User: The target is RNA polymerase subunit sigma from Kibdelosporangium aridum, possibly one domain of it. Sigma subunits help bacterial RNA polymerase recognise promoters. The binder is a 125-residue nanobody.
Target sequence: MSLGDIVVSTIKPVVVRYCRARIGRQDGSFAVADLVAKETLHAVLRSLTAEREPLLAITYRMAVKNVAKELKGEPGCADAALNVSVLPDGEREVLILRAMCGLTAEQTAEAIGSTPADVRMAQHRALEKLRKSSQLDGRVTRFGHGATMETLSERC
Starting nanobody: QVQLQESGGGLVQAGGSLRLSCAASGGTSGLSAVGWFRQAPGKEREFVAASRWNGGSTYYADSVRGRFTISRDNAKNTVYLEMNSLKPEDTAVYYCAAALLLTSPYSRPSVYNFWGQGTQVTVSS

Here is the predicted structure of the unmutated complex.
Amino acid sequence: MSLGDIVVSTIKPVVVRYCRARIGRQDGSFAVADLVAKETLHAVLRSLTAEREPLLAITYRMAVKNVAKELKGEPGCADAALNVSVLPDGEREVLILRAMCGLTAEQTAEAIGSTPADVRMAQHRALEKLRKSSQLDGRVTRFGHGATMETLSERC
Amino acid sequence: QVQLQESGGGLVQAGGSLRLSCAASGGTSGLSAVGWFRQAPGKEREFVAASRWNGGSTYYADSVRGRFTISRDNAKNTVYLEMNSLKPEDTAVYYCAAALLLTSPYSRPSVYNFWGQGTQVTVSS
């Protein structure tokens, strides 16, 4: 197995989940998000020979760049099921990396250039804001609470 | 492809010291962690020490804490294991390992993507 194969297999799940969480579905499919993920994997492979930083830091930087390029006039994610627009950018990113991509606090900190303590704090604040936003919107449903981590990827 | 080559092993008297080196070649960008493991004949490979590639936290097995020190020379892409106060129980083949992801626990061999061929350390009583 080549170095490139090892790198791709290591980061591909993270990149795909990140792009799907940020871009969401277009015309009922993840085809656009998955294309951006593919472009991101190639960008990471090109950057490994030039960069002396951890793989997740390189990966996150390329993913953010390529997603931003795709979203340039943001379609927005404001919706009735889950409203991540109430989150500051930093808390949204931590929540995505932790909850949607499955990174540990240590891995998330490495990706974004922070500390595990700050990552845990940001995640706590993000979840608290989502719970309060659900209560303020009056979304008392048959399920009795706001969005869970599993529903975030399906909305965006 | 990343290659790791250990050196510095040998025969040493109990109470003595050795310094192992692990030279990394073939592109080391993207590495997140480096570690040392050891395996005595007939036993499972066990964790010795680990360090983050870009500095910061170091981790040691309880059996070597205070006696062994892991370090790295960024300019030479070389990882060291300084072993002091050696005991016959430290006799093993020592392996250098490197990981692309920062994954806890560092003591688990499966989190390491690249491995050296090993260097023998023998501590006589």
């Amino acid at each position: 197995m080549s170095l490139g194969d090892i790198v791709v297999s290591t980061i591909k799940p993270v990149v795909v989940r990140y792009c799907r969480a940020r871009i969401g579905r277009q015309d009922g499919s993840f085809a656009v998000a998955d294309l951006v993920a593919k472009e991101t994997l190639h960008a990471v492979l090109r950057s490994l020979t030039a960069e002396r930083e951890p793989l997740l830091a390189i990966t996150y930087r390329m993913a953010v760049k390529n997603v931003a390029k795709e979203l340039k006039g943001e379609p927005g994610c404001a919706d009735a099921a889950l409203n991540v627009s109430v989150l500051p950018d930093g808390e949204r990113e931590v929540l995505i990396l932790r909850a949607m991509c499955g990174l540990t606090a240590e891995q998330t900190a490495e990706a974004i250039g922070s500390t595990p303590a700050d990552v845990r704090m940001a995640q706590h604040r993000a979840l608290e804001k989502l719970r309060k936003s659900s209560q303020l919107d009056g979304r008392v449903t048959r399920f009795g609470h706001g969005a869970t981590m599993e529903t975030l990827s399906e909305r965006c | 492809q990343v290659q790791l080559q250990e050196s510095g092993g040998g025969l040493v008297q109990a109470g003595g010291s050795l310094r192992l080196s692990c030279a990394a070649s073939g592109g080391t960008s993207g590495l997140s962690a480096v570690g040392w493991f050891r395996q005595a004949p007939g036993k499972e490979r066990e964790f010795v020490a680990a360090s983050r590639w870009n500095g910061g936290s170091t981790y040691y097995a309880d059996s070597v804490r205070g006696r062994f020190t892991i370090s790295r020379d960024n300019a030479k892409n070389t990882v060291y294991l300084e072993m002091n106060s050696l005991k016959p129980e430290d006799t093993a083949v020592y392996y250098c390992a490197a990981a692309l992801l920062l994954t806890s626990p560092y003591s688990r061999p499966s989190v390491y993507n690249f491995w050296g061929q090993g260097t023998q350390v023998t501590v006589s009583s």
What does the target's site look like?

Expert: It is a mix of helices and loops. The target's L3, I6, V7, L55 and L56 offer greasy surface, T10 and Q107 are polar, and E53, E106 and E110 bring negative charge, with R52 as a positive neighbour. Numbering runs sequentially along each chain shown. Every structure and outcome discussed here is computed, not measured. The starting design has no dependable modelled pose, so its contacts can't be read.

User: Trial 1 makes the swap G30V in CDR1, giving a bare position a small greasy side chain. How does it fare against the start?

Expert: It comes out ahead in the prediction, and G30V is carried into the working design. A pose now emerges in which the binder's V30 lightly touches the target's L48, E53, L55 and I58. A plausible reason is that valine offers this partly greasy patch a side chain where glycine has none.

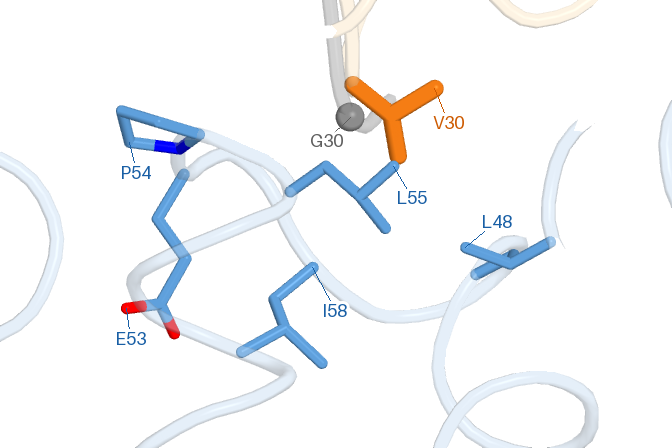
Close-up of G30V, with the old residue in gray, the new one in orange and the target's L48, E53, P54, L55 and I58 in blue. The close-ups each come from a single predicted structure, whose polar contacts are dashed; the text counts only contacts that most of the models share.

User: Trial 2 is S29I, next door in CDR1, trading a small polar residue for a larger greasy one. What happens?

Expert: Predicted affinity is about level with the working design, which stays as it was. S29 rests against the target's R52; I29 has only light contact with T49, R52 and E53. Elsewhere, the binder's V2 gains packing on L3 and its T103 a hydrogen bond to Q107. The gains and the looser contact at 29 may roughly cancel.

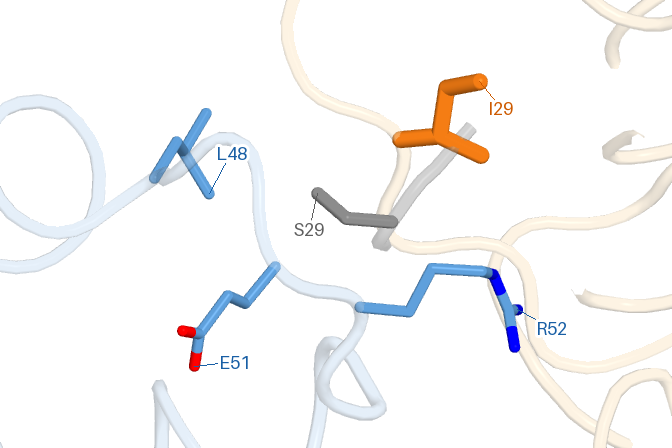
Close-up of S29I, with the target's L48, E51 and R52.

User: Trial 3 moves to CDR3 with L101F, a flat aromatic ring for a branched greasy chain. Better or worse?

Expert: Far worse in the predicted ranking, so the swap is dropped. In the working design, L101 packs on the target's T10 and L56. With phenylalanine the model finds no reliable pose. Both residues are greasy, so the likelier problem is the ring's size or shape.

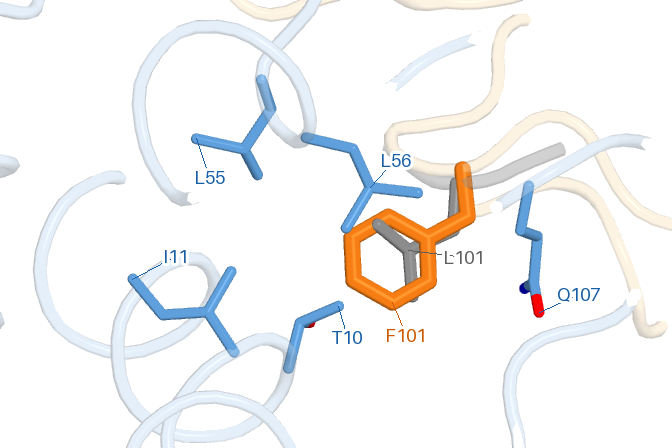
Close-up of L101F, with the target's T10, I11, L55, L56 and Q107.

User: Trial 4 is L100R, also in CDR3, replacing a greasy side chain with a long, positively charged one. And the result?

Expert: The swap is predicted to weaken binding greatly, and the working design is unchanged. L100 sits among the target's I6, V7, T10 and L55; the arginine variant has no trustworthy pose. Placing a charge against mostly greasy neighbours is probably costly.

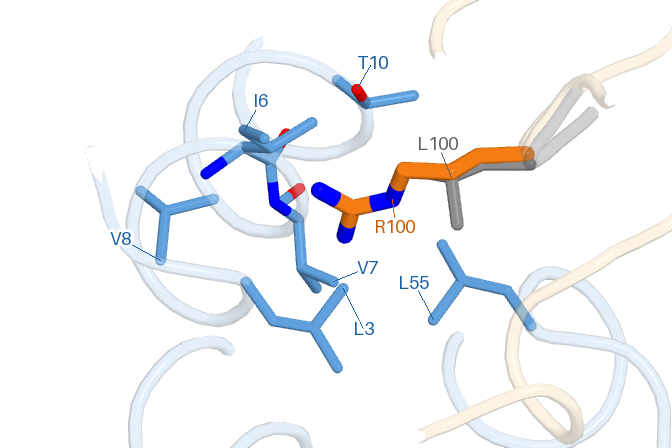
Close-up of L100R, laid onto the earlier design's pose, with the target's L3, I6, V7, V8, T10 and L55.

User: Trial 5 combines three CDR1 swaps: G26Y, S29D and S32T. How does the set do?

Expert: The set ranks worse in the prediction and isn't kept. Beforehand, G26 has no steady contact, S29 packs on the target's R52, and S32 hydrogen-bonds to E110. Afterwards the pose is too uncertain to read any of the three. They arrive together, so none can be singled out for blame.

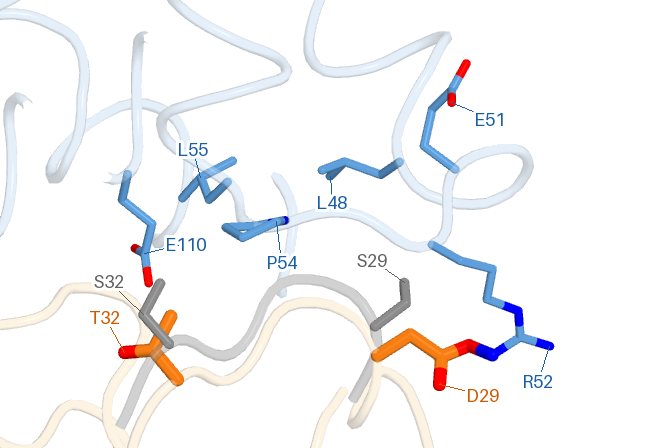
Close-up of S29D and S32T, with the target's L48, E51, R52, P54, L55 and E110.

User: Trial 6 is F114P, near the end of CDR3, swapping an aromatic ring for a compact, rigid residue. What then?

Expert: The modelled interface deteriorates badly, and F114 stays in the working design. That phenylalanine packs on the target's L3 and I6, while the proline variant yields no convincing pose. Proline has less greasy surface to offer and also stiffens the loop; either could matter.

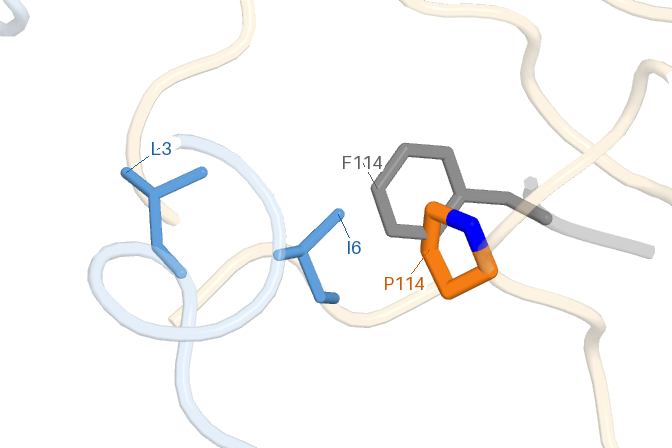
Close-up of F114P, with the target's L3 and I6.

User: Trial 7 returns to position 100 in CDR3 with L100F, which stays greasy but adds a ring. Does that work?

Expert: No, it falls far behind the working design in the prediction and is set aside. L100 has the same packing as before, on the target's I6, V7, T10 and L55, and the phenylalanine variant has no settled pose. Since greasiness is kept, the ring's bulk is the likelier difficulty.

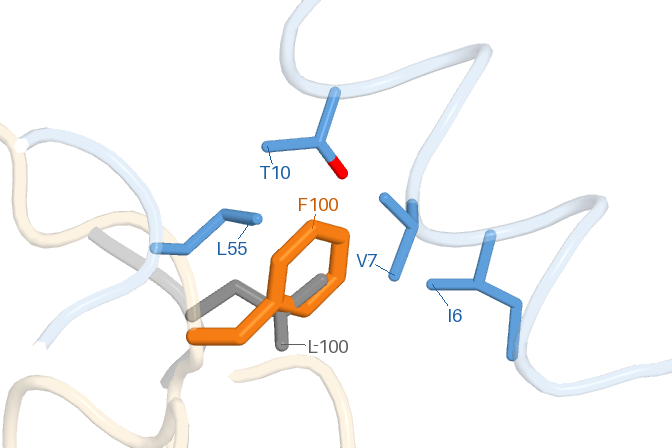
Close-up of L100F, laid onto the earlier design's pose, with the target's I6, V7, T10 and L55.

User: Trial 8 groups L31F in CDR1, R52N in CDR2 and N113G in CDR3. How does the trio compare?

Expert: It comes out ahead in the prediction, and all three swaps join the working design. Oddly, none makes a steady contact of its own: F31 has none, like L31; N52 loses a light touch on the target's E106; G113 gives up packing on I6. The gains lie elsewhere, with the binder's V2 packing on L3, its W53 on E53, and V30 forming a backbone-to-backbone hydrogen bond with L55. Which swap deserves credit can't be told.

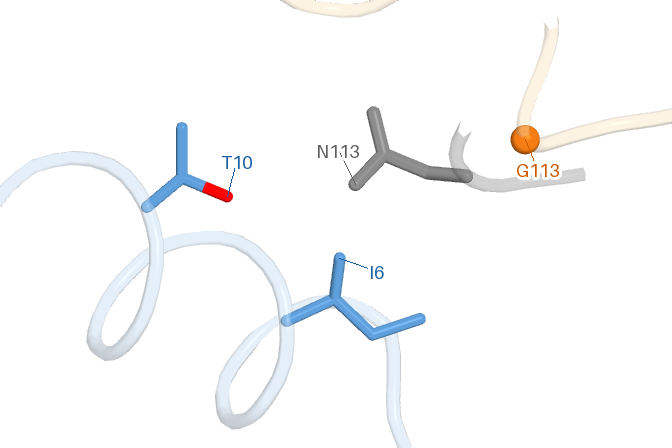
Close-up of N113G, with the target's I6 and T10.

User: Trial 9 combines T28Y in CDR1 with L101F and F114L in CDR3. What is the outcome?

Expert: Predicted affinity is far lower, so all three are dropped. In the working design T28 lightly touches the target's L48, L101 packs on T10 and L56, and F114 packs on L3 and I6. The variant has no pose worth reading. L101F also fails alone in trial 3, but the shares of the other two remain unknown.

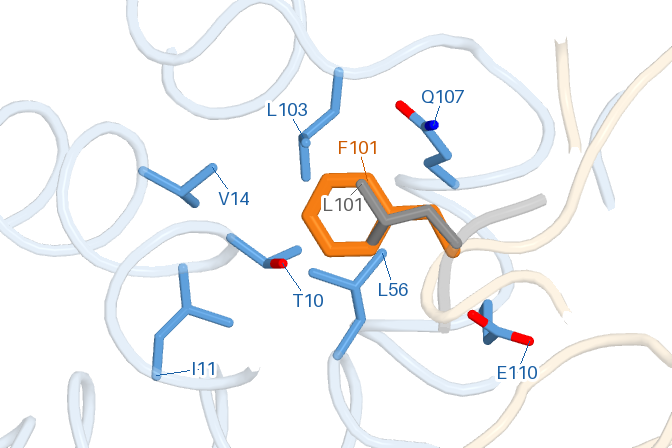
Close-up of L101F, with the target's T10, I11, V14, L56, L103, Q107 and E110.

User: Trial 10 is V30A in CDR1, trimming valine to a smaller greasy residue. How much does that matter?

Expert: A great deal: the swap ranks far worse in the prediction, and V30 stays. Valine packs on the target's L55 as well as holding the backbone hydrogen bond there, whereas the alanine variant gives no clear pose. Alanine probably leaves too little side chain for that packing.

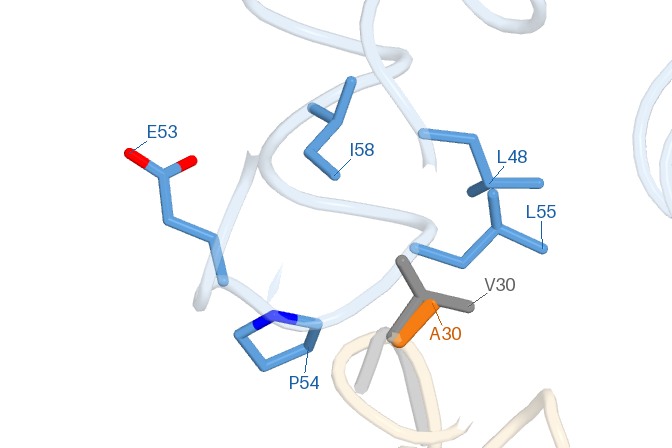
Close-up of V30A, with the target's L48, E53, P54, L55 and I58.

User: Trial 11 groups F31L in CDR1, W53S in CDR2 and S110E in CDR3. Where does it land?

Expert: Behind the working design in the prediction, so nothing is carried forward. The binder's W53 packs on the target's R52, E53 and P54; S53 instead hydrogen-bonds to E110. Positions 31 and 110 have no steady contact before or after, and F114 loses its packing on L3. Losing the broad tryptophan surface may contribute, but the grouping leaves that unproven.

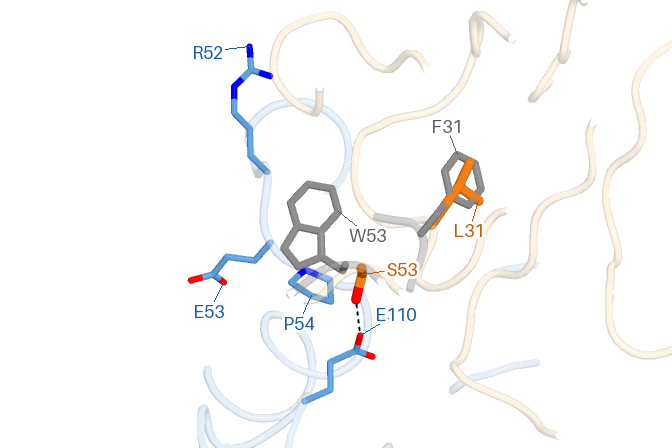
Close-up of W53S and F31L, with the target's R52, E53, P54 and E110.

User: Trial 12 tries L101F by itself again, now in the design carrying the trial 8 swaps. Does the new setting change the answer?

Expert: It doesn't; the modelled interface again deteriorates sharply, and L101 is retained. The leucine's packing on the target's T10 and L56 gives way to a variant without a reliable pose. The repeat supports the idea that this spot tolerates leucine's shape better than a ring.

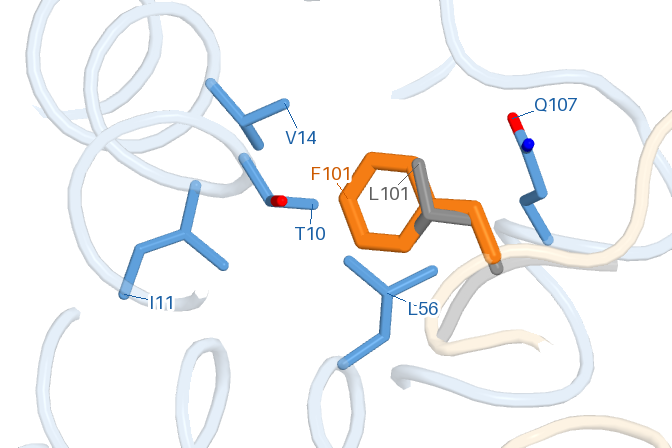
Close-up of L101F in the later design, with the target's T10, I11, V14, L56 and Q107.

User: Trial 13 is L102K in CDR3, a positive charge facing a region with two glutamates. What does it do?

Expert: It is predicted to weaken binding, and the working design keeps L102. K102 preserves the packing on the target's E106 and E110 and the backbone hydrogen bond to Q107, and even adds a salt bridge with E110. Meanwhile the binder's W53 loses its packing on E53 and P54, though N54 gains some on P54. The lost tryptophan contacts may outweigh the new charge pair.

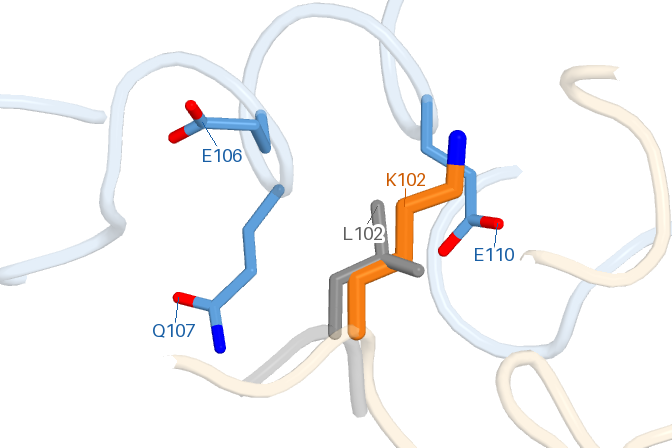
Close-up of L102K, with the target's E106, Q107 and E110.

User: Trial 14 is L102P at the same CDR3 position, bringing in a rigid ring. Any difference?

Expert: Essentially none in predicted affinity, so the working design stands. P102 still packs on the target's E106 and E110, adds packing on Q107, and keeps the backbone hydrogen bond there. F114 loses its packing on L3. Most local contacts survive, which fits the even result.

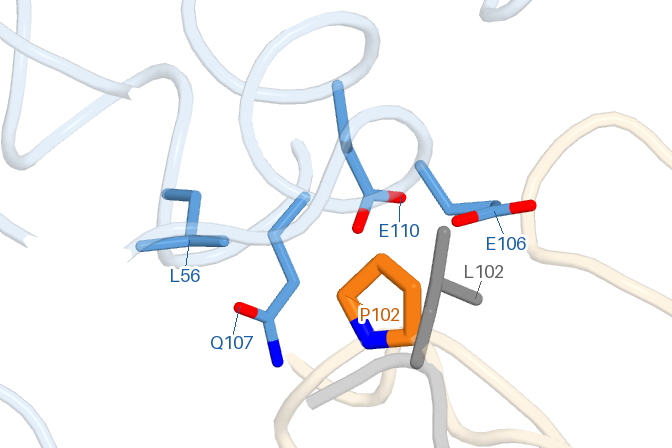
Close-up of L102P, with the target's L56, E106, Q107 and E110.

User: Trial 15 is V30G in CDR1, removing the valine side chain in the later design. What follows?

Expert: The variant ranks far worse in the prediction and is rejected. V30's packing on the target's L55 and its backbone hydrogen bond are replaced by no confident picture at all. Together with V30A, this suggests that the valine side chain itself matters.

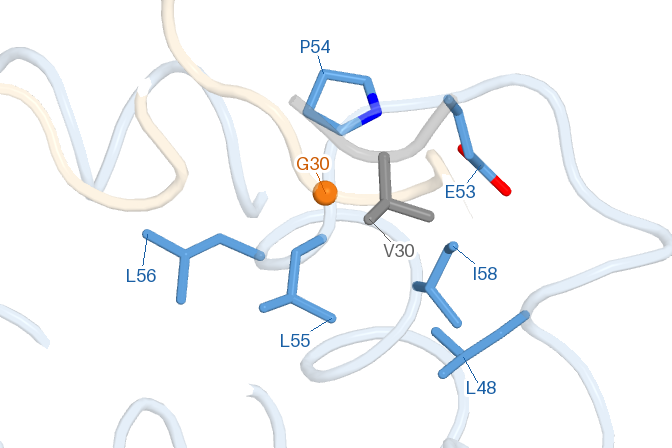
Close-up of V30G, laid onto the earlier design's pose, with the target's L48, E53, P54, L55, L56 and I58.

User: Trial 16 is A33R in CDR1, a long, positively charged side chain for a tiny one. How does it compare?

Expert: The modelled interface improves, and R33 enters the working design. A33 has no steady contact, while R33 forms a salt bridge with the target's E106, and the binder's N52 gains a hydrogen bond to the same glutamate. Opposite charges meeting is the likely benefit.

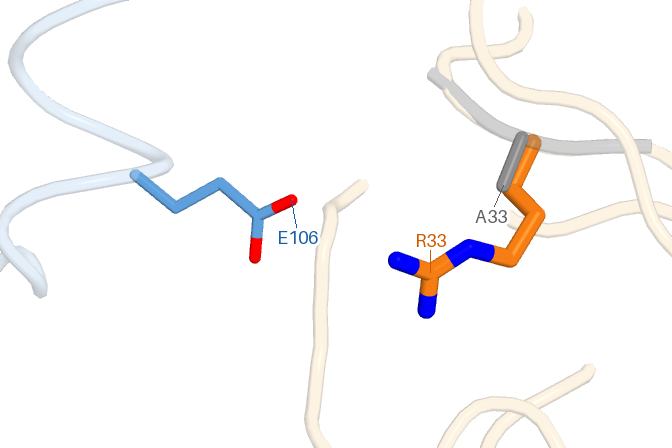
Close-up of A33R, with the target's E106.

User: Trial 17 brings back S29I in CDR1, now alongside the swaps gathered since trial 2. Same result as before?

Expert: Not this time: it is predicted to strengthen binding, and I29 is carried forward. S29 packs on and hydrogen-bonds to the target's R52; I29 packs on L3 and L48 instead. T28's side chain gains a hydrogen bond to the backbone of T49, and V30 shifts its packing from L55 to R52 and E53, losing its backbone hydrogen bond. N52's bond to E106 also goes. Greasy packing at 29 may repay those losses, though the contacts don't show why the setting matters.

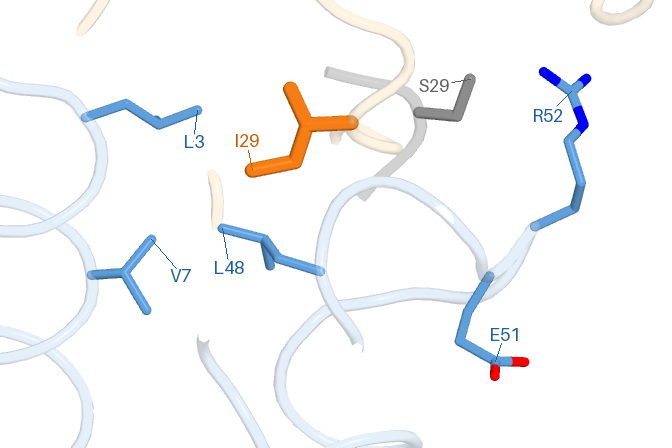
Close-up of S29I in the later design, with the target's L3, V7, L48, E51 and R52.

User: Trial 18 is L102F in CDR3, an aromatic ring where leucine sits. How does it do?

Expert: It falls far behind in the prediction, and L102 stays. F102 keeps its packing on the target's E106 and the backbone hydrogen bond to Q107, but loses E110. The ring may fit less well, yet the surviving contacts don't explain so large a drop.

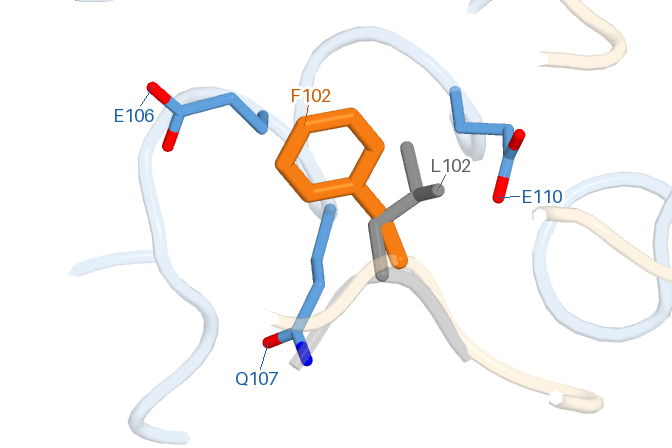
Close-up of L102F, with the target's E106, Q107 and E110.

User: So which design finishes as the best?

Expert: The one from trial 17, carrying S29I, G30V, L31F, A33R, R52N and N113G. Its predicted affinity is far higher than the start's, and its modelled pose is confident. Whether it really binds is unknown.
Final nanobody: QVQLQESGGGLVQAGGSLRLSCAASGGTIVFSRVGWFRQAPGKEREFVAASNWNGGSTYYADSVRGRFTISRDNAKNTVYLEMNSLKPEDTAVYYCAAALLLTSPYSRPSVYGFWGQGTQVTVSS

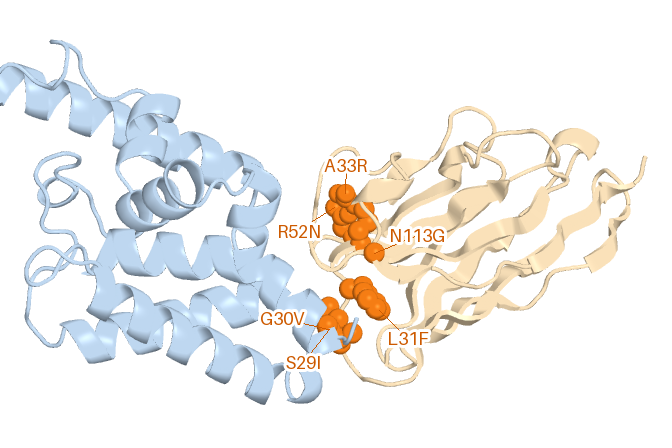
The whole final complex, with the target in pale blue, the binder in pale orange and the side chains that differ from the start as orange spheres.

User: What does this target want from a binder?

Expert: The predictions favor a greasy CDR3 core. Leucine suits 100, beside the target's L55, and 101, against T10 and L56: phenylalanine fails at both, and arginine fails at 100. F114 covers L3 and I6; proline fails there, while leucine is tried only in a group. Position 102 is more forgiving, with proline about equal to leucine, but lysine is worse and phenylalanine far worse.

In CDR1, valine is favored at 30, since glycine and alanine both fall far behind. Isoleucine at 29 helps only in the later design, where it reaches L3 and L48. Arginine at 33 pairs with E106, and S32 hydrogen-bonds to E110, although its replacement is never tested alone. In CDR2, W53 packs on P54 and looks worth keeping, again on grouped evidence only. The swaps at 31, 52 and 113 help as a set, with no individual credit.

What to avoid, then, is extra bulk or charge in the leucine core, and trimming V30. Nor does a new salt bridge guarantee a gain: R33 comes with one and ranks better, while K102 comes with one and ranks worse. A charge seems most useful where it adds a contact without disturbing the packing around it.